The target is a bacterial HigB family toxin from a type II toxin-antitoxin system.

Target sequence: MHWYRTLKSAQVGSFAELRALFPSADQVGSLTVFNIGGNTARLIAAVHYNRQKVYIRAVLTHAEYDKGAWKE

Starting nanobody, numbered sequentially along the chain: QVQLVESGGRLVQTGGSLRLSCAASGDTFSIALVGWFRQAPGKEREFVAAIFWSVGITYYADSVAGRFTISRDNAKNTVALQMNSLKPEDTAIYYCAADLLGNPDDDFDYWGQGTQVTVSS

All structures and effects on binding here are computed from predictions of the interface, not measured.

Q: The binder's Gly102, in CDR3, shares a backbone hydrogen bond with target Ile56. Is G102N bad news for binding?

A: Neither good nor bad, by prediction, so the parent sequence stays. Asn102 keeps that bond and adds one to target Arg57, while binder Asp106 stops packing against target Tyr4. An extra hydrogen bond need not bring a net gain.

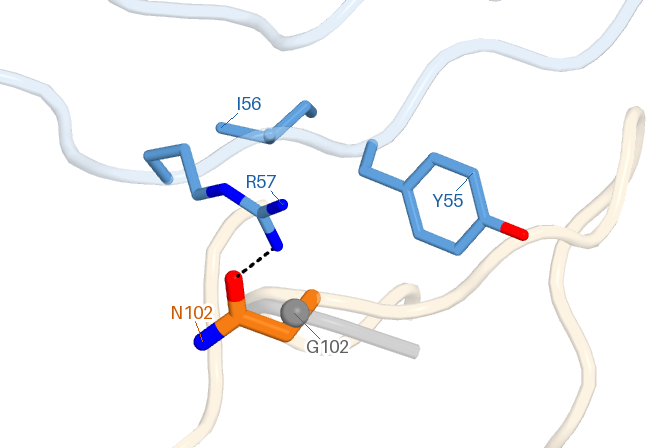
G102N beside target Tyr55, Ile56 and Arg57, with the old side chain gray, the new one orange and target residues blue. Here and below, any dashes link polar atoms that lie close in one sampled model; some don't hold up in repeat predictions, and the text doesn't count them.

Q: Binder Ala32, in CDR1, grazes target Ile56. Asp106, in CDR3, contacts target Tyr4 and Val54 and forms a salt bridge with Lys8. Is A32F/D106M deleterious to binding?

A: No, it is predicted to be advantageous, and both mutations enter the parent sequence. Phe32 rests against target Ile56 and Val59. Met106 retains a backbone hydrogen bond to target Tyr4 and extends the packing to Leu7 and Ile56, while binder Asp107 takes over the salt bridge. Covering more nonpolar surface probably helps, though neither mutation can be credited alone.

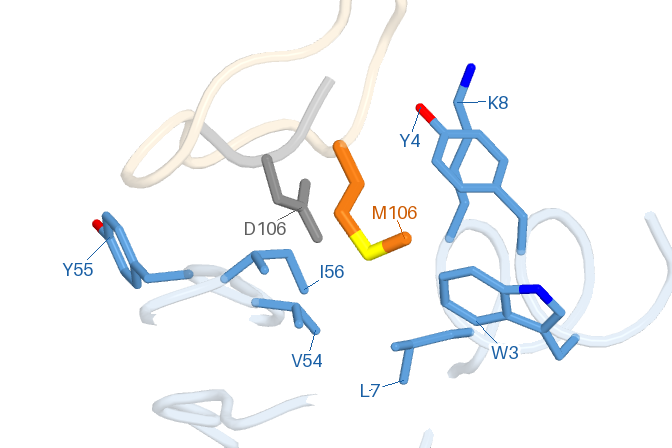
D106M among target Tyr4, Leu7, Lys8, Val54 and Ile56.

Q: Binder Tyr59, in CDR2, lies against target Met1 and Trp3 and hydrogen-bonds to the latter. Asp99, in CDR3, hydrogen-bonds to target Tyr4. Does Y59L/D99E improve, impair or maintain binding?

A: It is predicted to impair binding greatly and is dropped. No reliable bound arrangement emerges, so contacts cannot show which mutation is responsible.

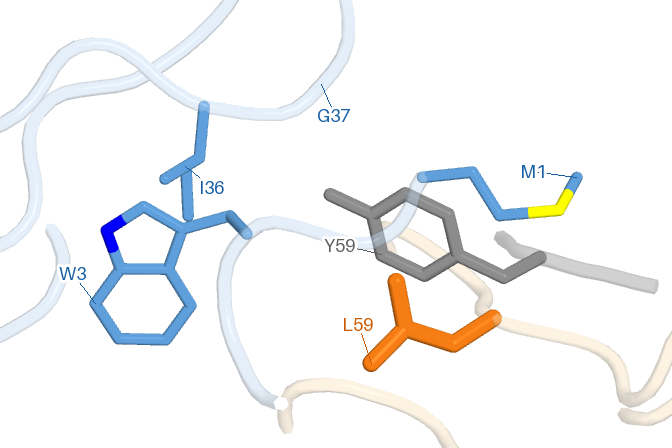
Y59L, from the paired mutation, near target Met1, Trp3 and Ile36.

Q: Would Y59L alone, replacing the binder ring that meets target Met1 and Trp3, be worth keeping?

A: No, predicted binding declines. Leu59 makes no lasting target contact, probably because it lacks tyrosine's reach and hydroxyl. The decline is smaller than in the previous step, suggesting that D99E adds harm there.

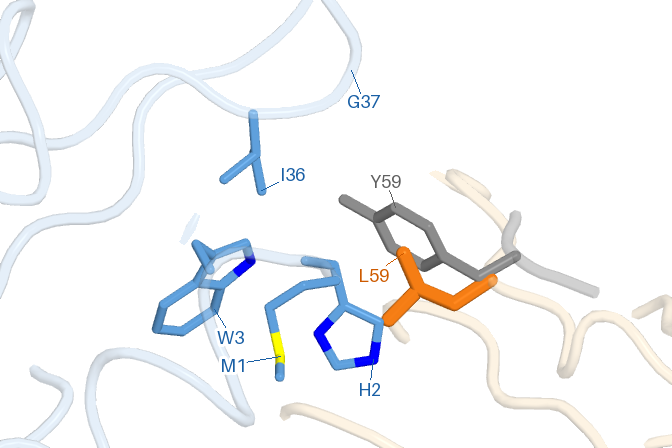
Y59L alone, near target Met1, His2 and Trp3.

Q: Binder Gly102 still pairs with the backbone of target Ile56. Does G102A make this a weaker binder?

A: Not weaker, just about equivalent in the prediction, and the parent sequence is unchanged. Ala102 preserves the bond, which needs no side chain. Binder Phe32 picks up target Trp3 and Leu43 without evident benefit.

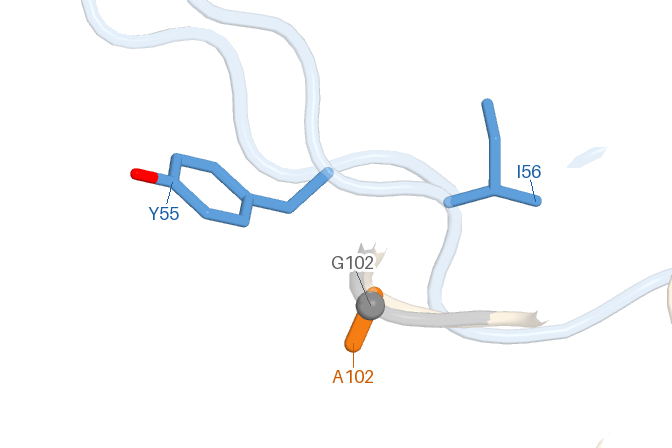
G102A beside target Tyr55 and Ile56.

Q: Binder Leu33, in CDR1, sits against target Met1 and Tyr4. Is L33A bad news for binding?

A: Yes, the prediction is very bad news, and leucine stays. The variant cannot be placed on the target with confidence. Alanine is probably too short to fill the space beside these residues.

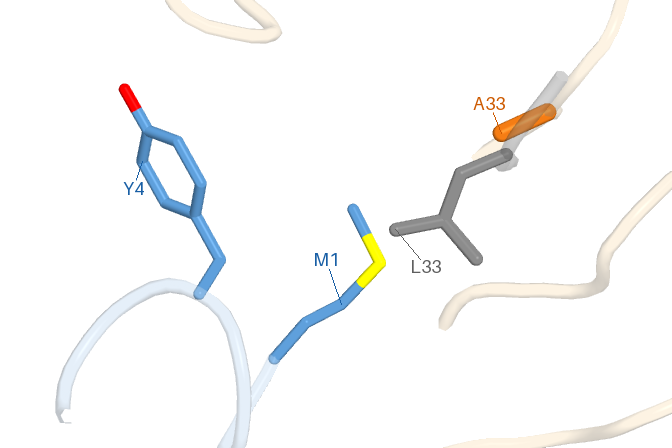
L33A next to target Met1 and Tyr4.

Q: In the parent sequence carrying A32F/D106M, Gly102 has its backbone bond to target Ile56. Is G102N deleterious in this setting?

A: No, it is computed to be advantageous and is carried forward. Asn102 keeps the backbone bond, binder Phe32 gains target Trp3 and Leu43, and binder Met106 loses target Ile56. Alanine brings the same gains without improvement, so the contacts do not explain this result. The contrast with the first step suggests that a mutation's value depends on the surrounding sequence.

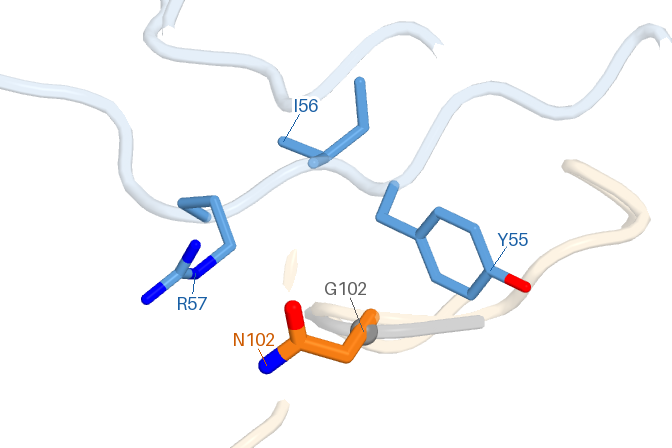
G102N beside target Tyr55, Ile56 and Arg57.

Q: Binder Phe52, in CDR2, touches target Trp3, Ile36 and Val59. Estimate whether F52V improves, impairs or maintains binding.

A: It improves predicted binding and joins the parent sequence. Val52 touches only target Val59, and binder Met106 regains target Ile56. The smaller side chain may let neighboring loops settle more comfortably, despite making less contact itself.

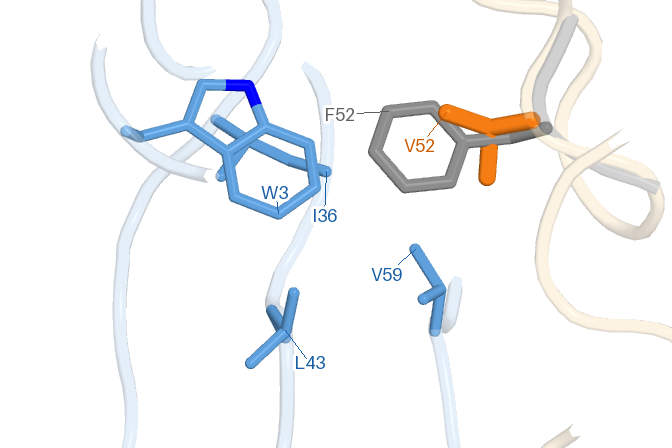
F52V among target Trp3, Ile36, Leu43 and Val59.

Q: Binder Val55, in CDR2, nestles against target Ala41, Val59 and Leu60. If V55A were adopted, would it be worth keeping?

A: No, modelled binding declines sharply, and no dependable complex is found. Valine's branched side chain likely fills a hydrophobic patch that alanine leaves uncovered.

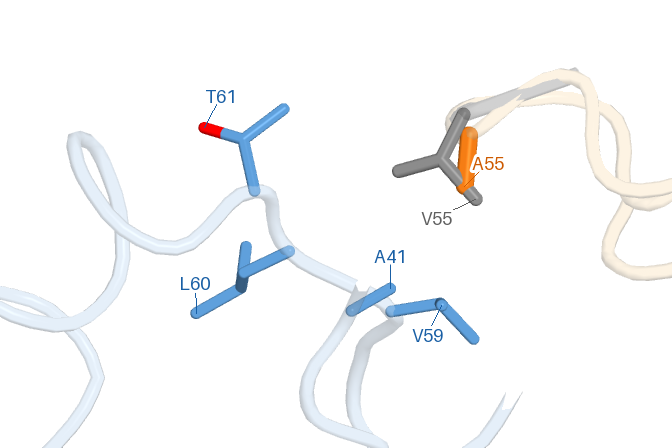
V55A laid onto the earlier design's pose, near target Ala41, Val59, Leu60 and Thr61.

Q: Binder Pro104, in CDR3, leans on target Lys53 and Tyr55. Might P104D make this a weaker binder?

A: It is expected to be roughly equivalent, so proline remains. Asp104 still meets target Tyr55 and makes a backbone hydrogen bond with Lys53, but binder Asp105 loses its salt bridge to that lysine. Gain and loss may cancel.

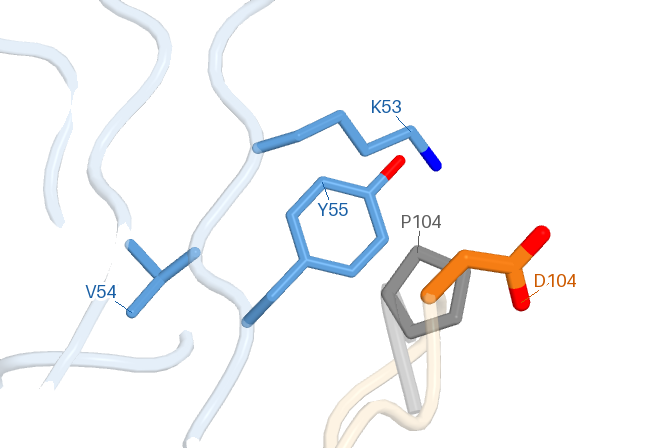
P104D alongside target Lys53, Val54 and Tyr55.

Q: Binder Met106 lies among target Tyr4, Leu7, Lys8, Val54 and Ile56, with a backbone hydrogen bond to Tyr4. May I ask whether M106Y is bad news for binding?

A: Yes, predicted binding is far worse, and methionine stays. Tyr106 contacts only target Lys8. Binder Asp105 gains a backbone bond to that lysine, but it and Asp107 both lose their salt bridges. A rigid ring probably cannot fit between the target's helix and strand as flexible methionine does, and so shifts the loop.

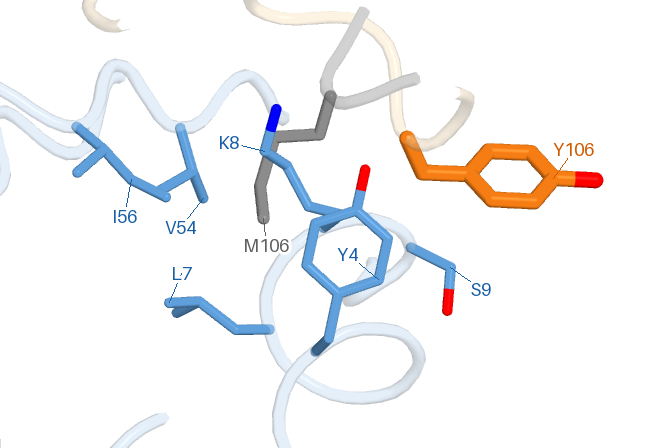
M106Y near target Tyr4, Leu7, Lys8, Val54 and Ile56.

Q: Binder Leu101, in CDR3, presses against target Ile56. Is L101A deleterious to binding?

A: Yes, it is predicted to be strongly deleterious and is discarded. The nanobody has no convincing position on the target. Leucine may shield the adjacent backbone bond or support the loop's shape as well as supplying hydrophobic contact.

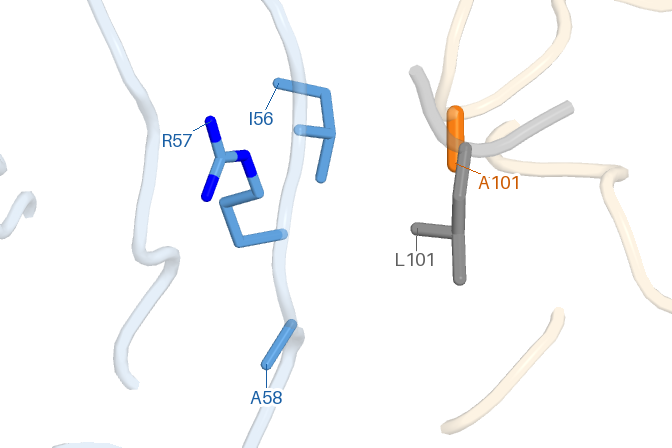
L101A beside target Ile56, Arg57 and Ala58.

Q: Binder Asn102 bonds backbone to backbone with target Ile56. Would you expect N102R to improve, impair or maintain binding?

A: It roughly maintains computed binding, and the parent sequence keeps asparagine. Arg102 holds the backbone bond and lies against target Arg57, where repulsion between positive charges may offset the added packing.

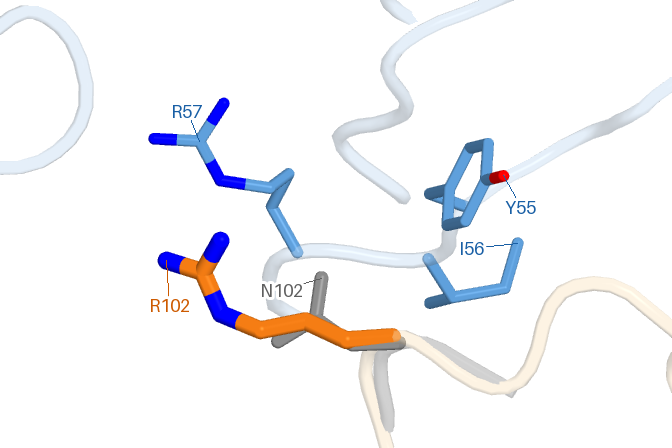
N102R next to target Tyr55, Ile56 and Arg57.

Q: Binder Leu33 now rests on target Tyr4. If L33W were adopted, would it be worth keeping?

A: No, predicted binding falls steeply. Trp33 reaches target Met1, Trp3 and Tyr4, but binder Met106 loses target Ile56 and binder Phe108 loses target Tyr4. The large ring may wedge CDR3 away. Together with L33A, this suggests a site suited to a medium-sized side chain.

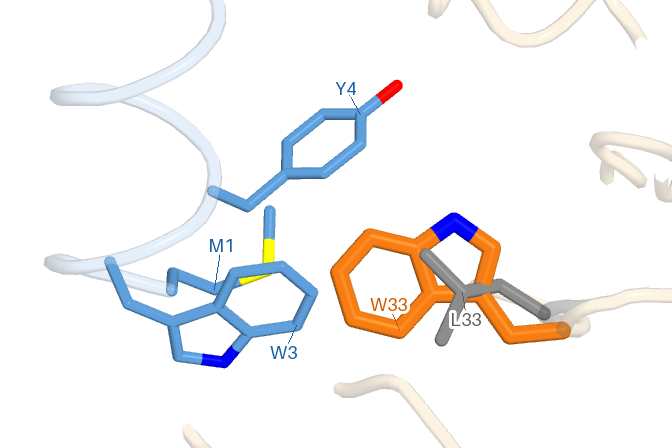
L33W near target Met1, Trp3 and Tyr4.

Q: Binder Pro104 contacts target Lys53 and Tyr55. Asp107, also in CDR3, has a backbone hydrogen bond with target Tyr4 and a salt bridge with Lys8. Does P104I/D107F make this a weaker binder?

A: Yes, a much weaker one by prediction, so neither mutation is kept. Ile104 keeps proline's partners, but Phe107 finds no stable contact, and binder Met106 stops packing against target Lys8 and Val54. Losing Asp107's polar bonds is the likelier cause, although this step does not isolate it.

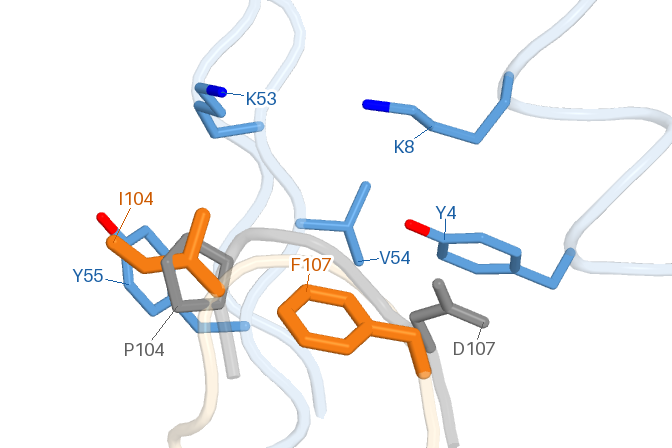
P104I/D107F with target Tyr4, Lys8, Lys53, Val54 and Tyr55.

Q: Binder Phe32 touches target Trp3, Tyr4, Leu43, Ile56 and Val59, while binder Asp99 hydrogen-bonds to target Tyr4. Is F32L/D99L bad news for binding?

A: No, the prediction is good news, and both mutations are kept. Leu32 contacts target Trp3 and Ile56, and Leu99 trades the hydrogen bond for packing against target Tyr4. Binder Leu33 and Leu101 gain contacts, while Tyr59, Met106 and Asp107 give some up. Replacing a charge beside an aromatic ring may help, as may reducing bulk at position 32, but the effects cannot be separated.

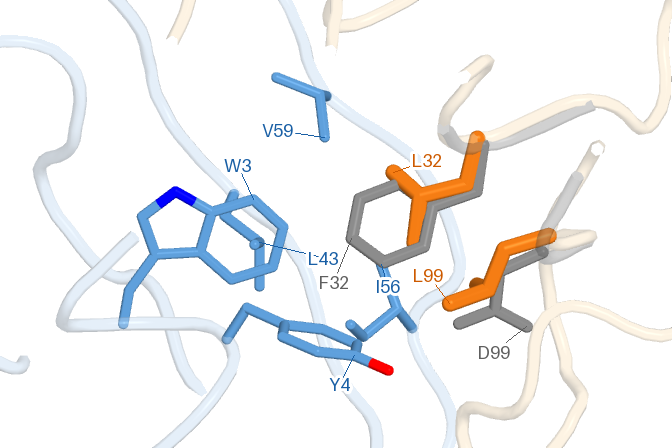
F32L/D99L among target Trp3, Tyr4, Leu43, Ile56 and Val59.

The best design overall carries A32L/F52V/D99L/G102N/D106M. Its interface is confidently modelled, and it is predicted to bind far better than the starting nanobody.

Final sequence: QVQLVESGGRLVQTGGSLRLSCAASGDTFSILLVGWFRQAPGKEREFVAAIVWSVGITYYADSVAGRFTISRDNAKNTVALQMNSLKPEDTAIYYCAALLLNNPDMDFDYWGQGTQVTVSS

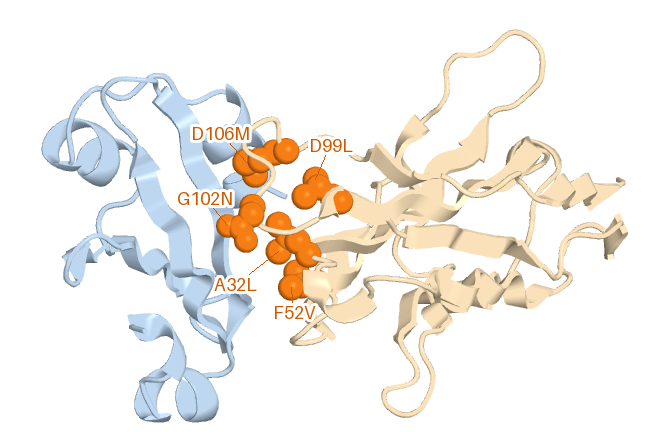
The whole final complex, with the target pale blue, the binder pale orange and side chains that differ from the start as orange spheres.

The predictions favor a binder that covers the target's Met1, Trp3 and Tyr4, and the strand bearing Ile56 and Val59, with moderately sized hydrophobic side chains. The clearest cases are binder Leu33, Val55, Leu101 and Met106. Valine is preferred to phenylalanine at binder position 52, tyrosine to leucine at 59, and leucines at 32 and 99 are favored as a pair.

Around this core, the favored design hydrogen-bonds to the backbone of target Val59 through Ser54 and of target Ile56 through position 102, which tolerates varied side chains and prefers asparagine to glycine in one setting. Binder Asp105 and Asp107 pair with target Lys53 and Lys8, respectively.

The predictions argue against trimming binder positions 33, 55 or 101 to alanine, placing bulky rings at 33 or 106, and probably against giving up the acidic side chain at 107.